# Nanobody substitutions against a Bacillota iron chaperone

The target is an iron chaperone from Bacillota, possibly a single domain of the full protein. The nanobody's site on it was largely hydrophobic, combining a helix, neighbouring strands and loops.

Target sequence: MSWQMPTFALHGNLVHFAAHKNHIGFYPGPSGIDAFKHELSEYKGAKGSVQFPLDKLLPYDLISRVVKFRVTENTKLAANRLKKKN

Starting nanobody: QVQLQESGGGLVQAGGSLRLSCTVSGRPPAYLFMGWFRQAAGKGREFVAAMFLILGTTYHTDSVKGRFTISKDSAKNTMYLQMNSLKPEDTAVYYCAHSLATGFTTDESEYSNWGQGTQVTVSS

Modelled complex:
Amino acid sequence: MSWQMPTFALHGNLVHFAAHKNHIGFYPGPSGIDAFKHELSEYKGAKGSVQFPLDKLLPYDLISRVVKFRVTENTKLAANRLKKKN
Amino acid sequence: QVQLQESGGGLVQAGGSLRLSCTVSGRPPAYLFMGWFRQAAGKGREFVAAMFLILGTTYHTDSVKGRFTISKDSAKNTMYLQMNSLKPEDTAVYYCAHSLATGFTTDESEYSNWGQGTQVTVSS
């Protein structure tokens, strides 16, 4: 396999996409939704999720920024846990 | 209606290069991946490369790794396949398509909105 499994697996562990009958579900978790709530407010959603209609182009830049936020957040939390253990 | 159109194919000598384009027009649906497949005469359509559009992550079949590069220009609504160090076995009709799959897949049944294809012929 020549594809970048570790990078995709990391992002897959932090966020999730699911295909539903009428929408794509995006699950970045509550911190991701809260951090971008103004830009996500036009979409249907819940505390940890948002729905994108299947008949419209995805907001790729917005979704990318939410994913990158979650990656950065998780990296900081892992570093903090190591400090507290020591 | 979404329309995909491949272009940039042609005849090239072995060792040469070509850049294919896949232009998306019309009202595109939600999709997470775009991919390139190819079909040599008398054979099935096989996976070549794909991109996860959220992050720009790319995937290539082993036989083209290091030689082919998939990229996009969001301003032009166009995806490219840069093909370097071409070999006669790369001769095929190349197709682009979308996928709603939520993970990477090489299964052509998970792709849709196929373009009409562009012929690439690599001579010895």

None of these binders was made or assayed, and all structures and binding effects are computed predictions. Numbering is sequential along each chain, rather than by an antibody scheme.

At the start, the binder's CDR1 lay along the target's L54–L58 loop, CDR2 met the helix carrying Y60, S64 and V67, and CDR3 reached strand residues F17 and A18. Each design made one substitution in the current lead, the best design up to that point, and was compared with it.

## G103T

The binder's G103, in CDR3, only grazed target F8. Threonine here was predicted to be advantageous, and this design became the current lead. T103 packed against target P6, so a small side chain probably filled space that glycine had left empty. It may also have steadied the loop.

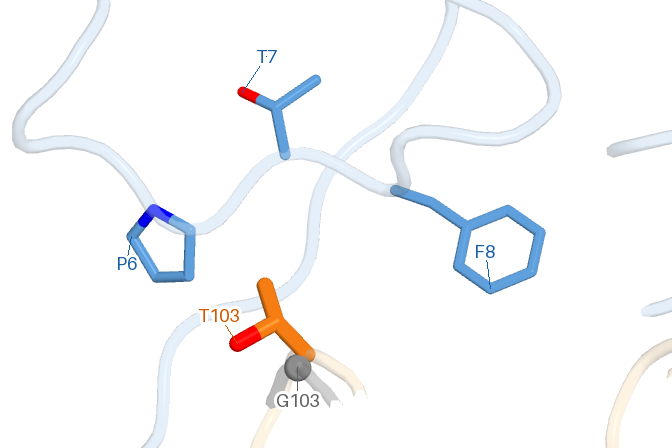
G103T is shown near target P6, T7 and F8, with the old side chain in gray, the new one in orange and target residues in blue. The close-ups each come from a single predicted structure, whose polar contacts are dashed; the description keeps to bonds found in a majority of the models.

## T102K

Next door in CDR3, T102 rested on target P6, F17 and A18. The prediction for lysine was severely damaging, and T102 stayed. No reliable pose emerged, so the new contacts are unknown. A long, charged side chain plausibly could not fit where compact threonine met nonpolar residues.

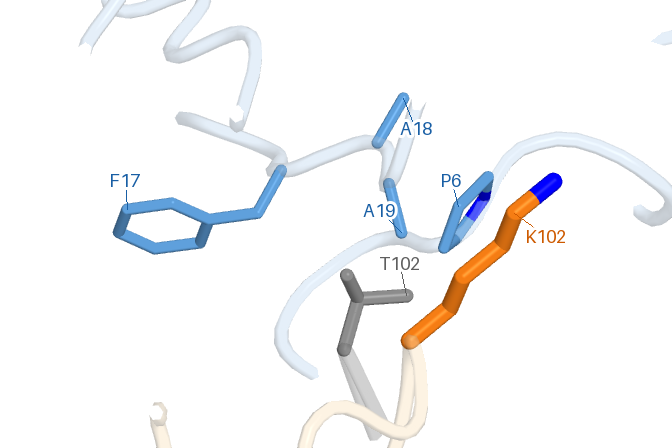
T102K is overlaid on the earlier design's pose, beside target P6, F17, A18 and A19.

## P28A

P28 in CDR1 leaned against target L57. Exchanging it for alanine was predicted to be damaging, so the proline was kept. A28 still reached L57, but binder Y31 no longer did, while binder L55 picked up target S64. Proline's ring restricts the backbone and may have helped position the rest of CDR1.

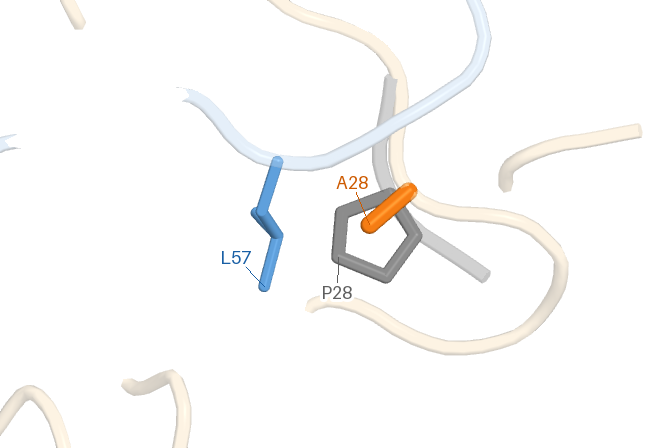
P28A is shown with target L57.

## Y31D

The binder's Y31, also in CDR1, packed against target L57 and made a backbone hydrogen bond to Y60. Aspartate was predicted to be highly damaging and was not adopted. D31 kept that bond and added another to Y60, but lost L57. The pose moved, bringing binder F104 onto target W3, while binder A30 lost its backbone hydrogen bonds to target L54 and K56, and binder L32 left target L58. One extra polar contact apparently could not replace an aromatic ring against this hydrophobic loop.

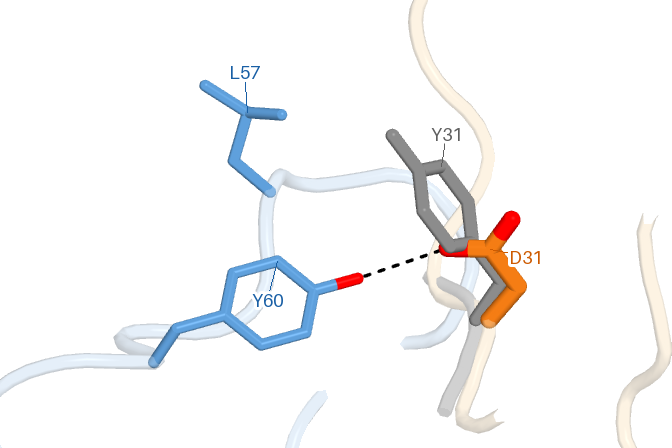
Y31D appears alongside target L57 and Y60.

## P28L

Leucine was tried in place of P28, the CDR1 proline on target L57. This substitution was predicted to be damaging, leaving the current lead unchanged. L28 formed a backbone-to-backbone hydrogen bond with L57 in place of the packing. As with alanine, losing proline's constraint may have mattered more than the local contact.

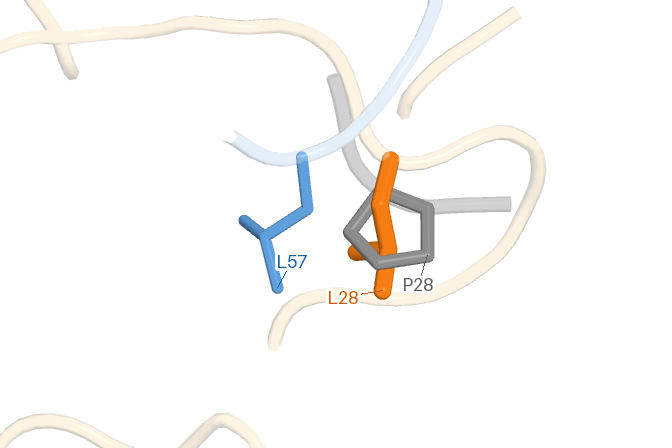
P28L is drawn next to target L57.

## F52M

In the current lead, F52 of CDR2 contacted two target aromatics, F8 and F17. Methionine came out as strongly damaging in the prediction, and F52 remained. M52 held on to F8 but lost F17. Although also hydrophobic, its flexible chain probably could not span both rings as a broad, rigid phenyl group did.

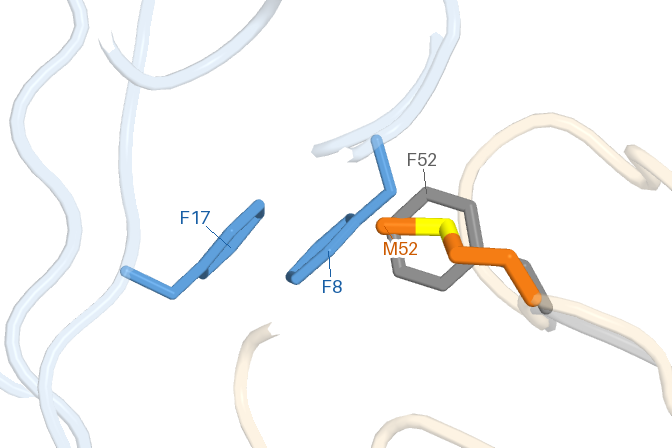
F52M is shown with target F8 and F17.

## G56D

G56 in CDR2 had no consistent contact with the target. Aspartate was predicted to be advantageous, and the design, now carrying G103T and G56D, became the current lead. D56 made no lasting contact either, so the contacts do not explain the gain. An effect on the loop's conformation or on long-range electrostatics is possible.

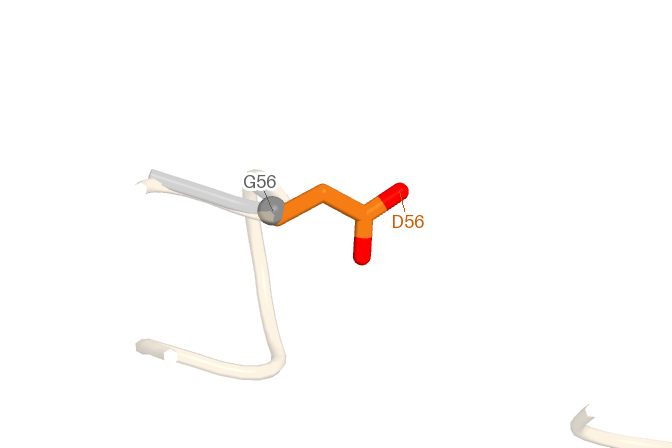
G56D is shown with no target residue close enough to draw.

## F33Y

F33, in CDR1, likewise made no persistent contact with the target. Tyrosine was predicted to be tolerated, performing about as well as the current lead, and was not carried forward. Y33 found no steady partner, which suggests that the added hydroxyl neither helped nor obstructed the interface.

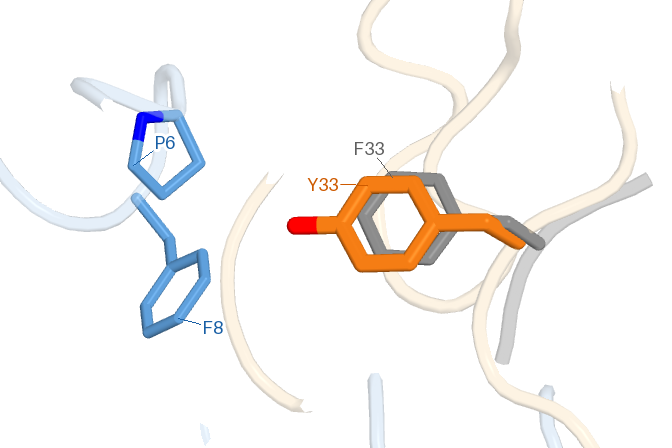
F33Y is pictured near target P6 and F8.

## A30I

A30 in CDR1 made backbone-to-backbone hydrogen bonds with target L54 and K56 and packed against L54 and L58. Isoleucine was predicted to be very damaging, so alanine stayed. I30 retained only the packing on L54. Both hydrogen bonds disappeared, as did binder L32's contact with target L58. The larger side chain probably kept the two backbones from pairing.

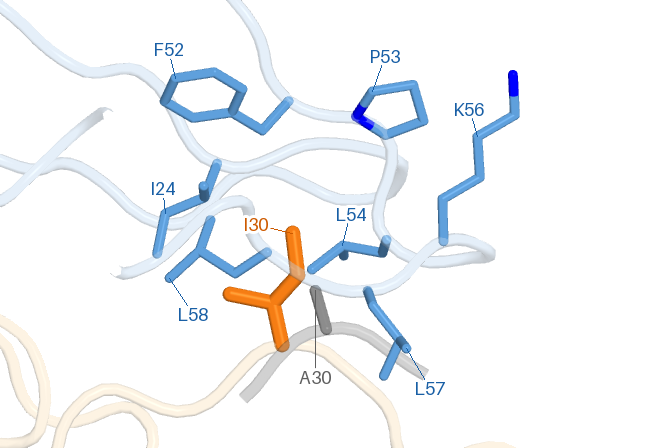
A30I is shown among target I24, F52, P53, L54, K56, L57 and L58.

## L53V

The binder's L53, in CDR2, lay against target Y60. Shortening it to valine was predicted to be damaging, and the current lead stood. V53 still touched Y60, but the pose shifted and CDR1 lost both A30 hydrogen bonds and the contact between L32 and target L58. Leucine's shape on Y60 may have set the angle at which CDR1 met its own part of the site.

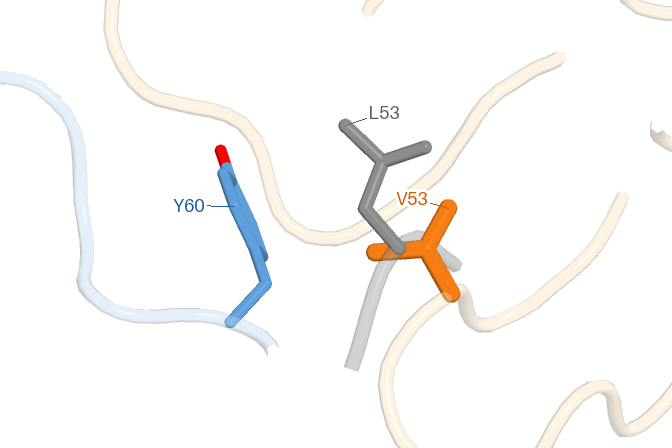
L53V appears with target Y60.

## L53I

The same leucine on target Y60 was next exchanged for its isomer, isoleucine. The predicted effect was severely damaging, and L53 was retained. I53 contacted Y60, yet the same CDR1 hydrogen bonds and L58 packing were lost. Since isoleucine matches leucine in size, the likelier problem was the branch next to the backbone, a feature it shares with valine.

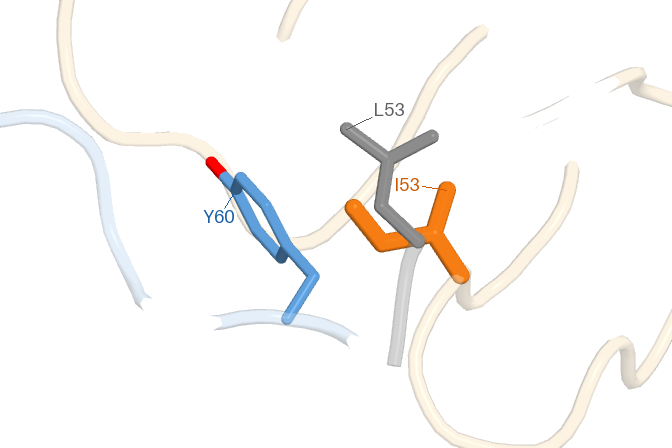
L53I is drawn beside target Y60.

## L55H

L55 of CDR2 packed against V67 on the target helix. Histidine was predicted to be highly damaging and was set aside. The complex could not be modelled with confidence, leaving no new contacts to interpret. A rigid, polar ring may have been a poor partner for valine's aliphatic surface.

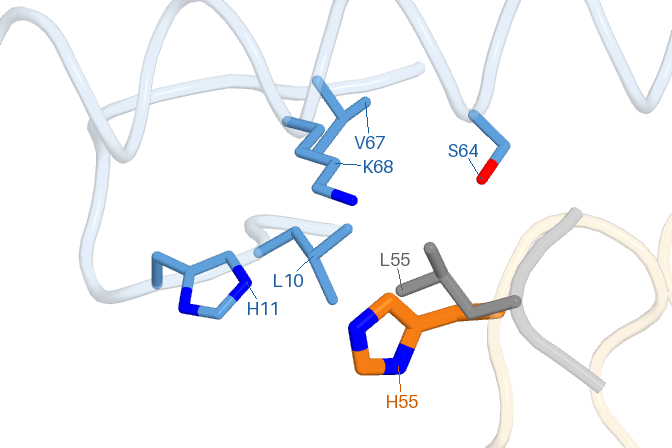
L55H is shown near target L10, H11, S64, V67 and K68.

## T103D

T103, introduced earlier in CDR3, sat against target P6. With aspartate the prediction was damaging, so threonine stayed. D103 lost P6 and only brushed target H11. Together with the glycine comparison, this suggested that the position benefited from a little nonpolar surface on P6, which a carboxylate could not supply.

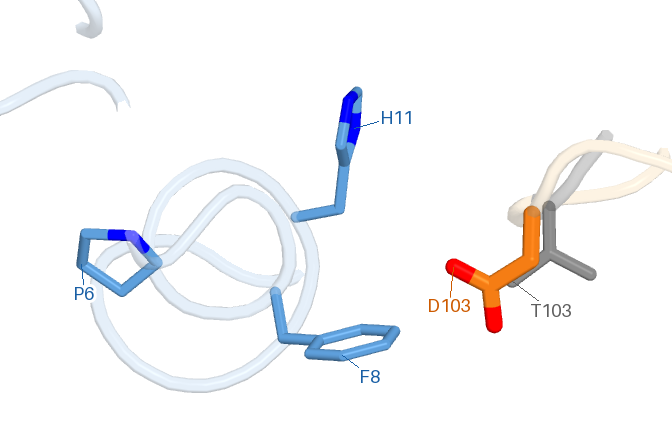
T103D is pictured with target P6, F8 and H11.

## P28F

Phenylalanine took the place of P28, the CDR1 contact with target L57. It was predicted to be strongly damaging and was not kept. F28 packed against L57, but binder L32 lost target L58, and L100 in CDR3 lost target I24 and L54. Beyond removing proline's constraint, the bulky ring may have disturbed the seating of both loops.

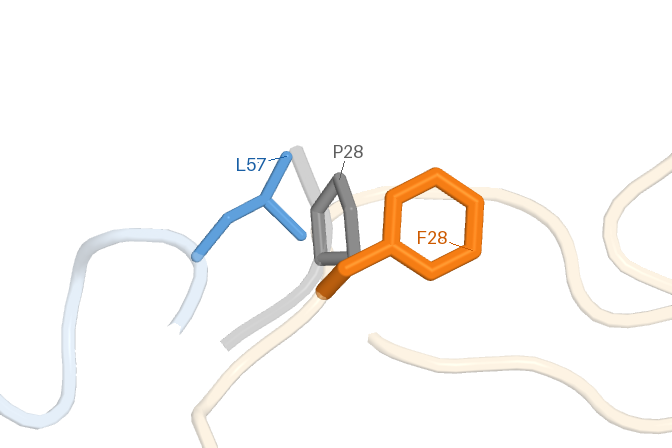
P28F is shown against target L57.

## A30W

Tryptophan replaced A30, which paired with the backbone of target L54 and K56 and touched L54 and L58. This substitution was predicted to be severely damaging, and the current lead was unchanged. W30 packed against target I24, L54 and L58, and in a shifted pose binder I54 reached target V67. However, both backbone hydrogen bonds were gone, binder L32 left L58, and binder L100 left I24 and L54. The ring seemed to gain its contacts at the expense of the close backbone approach and its neighbours' packing.

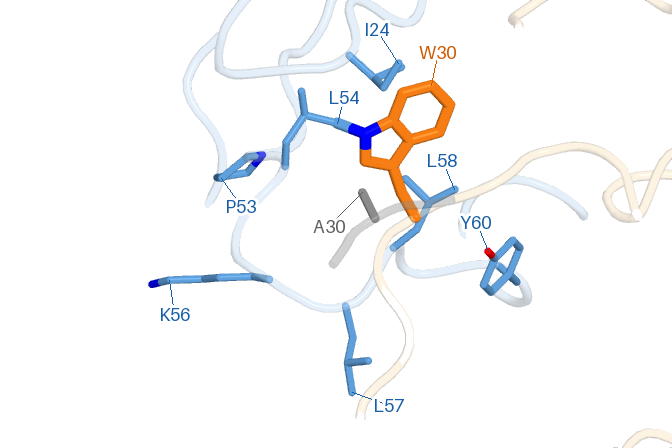
A30W is drawn among target I24, P53, L54, K56, L57, L58 and Y60.

## P28K

P28, resting on target L57, was changed to lysine. The substitution was predicted to be damaging, and proline again remained. K28 still packed against L57, so the contacts did not account for the decline. Small, aliphatic, aromatic and charged replacements had all fallen short, which pointed to proline's backbone geometry as the likely asset.

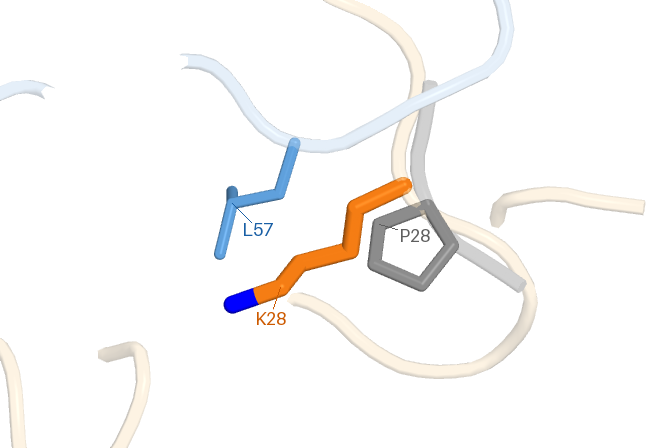
P28K appears next to target L57.

## A30Q

Glutamine was placed at A30, the CDR1 residue hydrogen bonded to target L54 and K56 and nestled against L54 and L58. The predicted outcome was very damaging, so A30 was retained. Q30 touched only L54, the pose moved, and both hydrogen bonds were lost along with binder L32's packing on L58. A polar side chain had the same effect on these bonds as two hydrophobic ones, making size the probable cause.

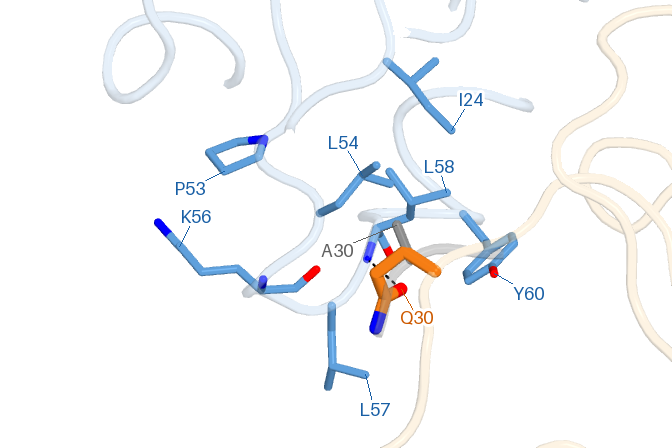
A30Q is shown with target I24, P53, L54, K56, L57, L58 and Y60.

## The final design

The best design overall combined G103T and G56D. It was predicted to be far better than the starting nanobody, although its interface was modelled with only moderate confidence.

Final sequence: QVQLQESGGGLVQAGGSLRLSCTVSGRPPAYLFMGWFRQAAGKGREFVAAMFLILDTTYHTDSVKGRFTISKDSAKNTMYLQMNSLKPEDTAVYYCAHSLATTFTTDESEYSNWGQGTQVTVSS

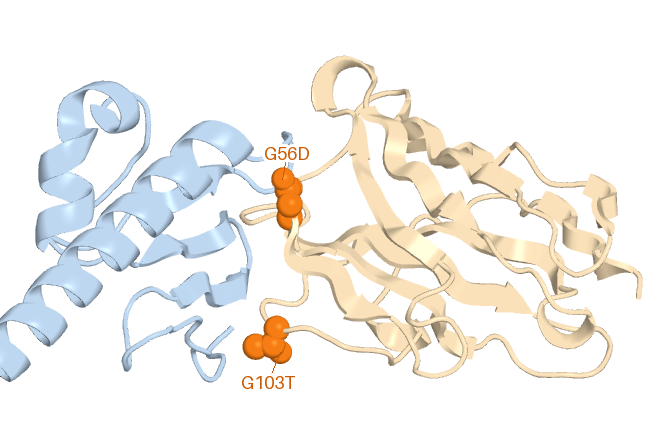
The whole final complex is shown with the target in pale blue, the binder in pale orange and the side chains that differ from the start as orange spheres.

## What this target wants from a binder

In CDR1, the predictions favored a close fit to the target's L54–L58 loop: proline at 28, an aromatic tyrosine at 31 against L57, and a small alanine at 30, whose backbone paired with L54 and K56.

In CDR2, they favored specific hydrophobic shapes, with F52 bridging target F8 and F17, L53 on Y60 and L55 on V67. Aspartate was preferred to glycine at 56, for reasons the contacts did not reveal. In CDR3, compact threonines suited 102, against target F17, A18 and A19, and 103, against P6.

Binder L32, I54 and L100 also carried the modelled interface but were never varied. L32 packed against target F17 and L58, L100 against I24 and L54, and I54 against F17 and the helix, with a backbone hydrogen bond to S64.

The predictions argued against added bulk at 30, replacing the proline at 28, methionine at 52, branching next to the backbone at 53, and charged or polar-ring replacements at the nonpolar contacts of 31, 55, 102 and 103. New contacts were not predicted to pay off when the backbone pairing at A30 was lost.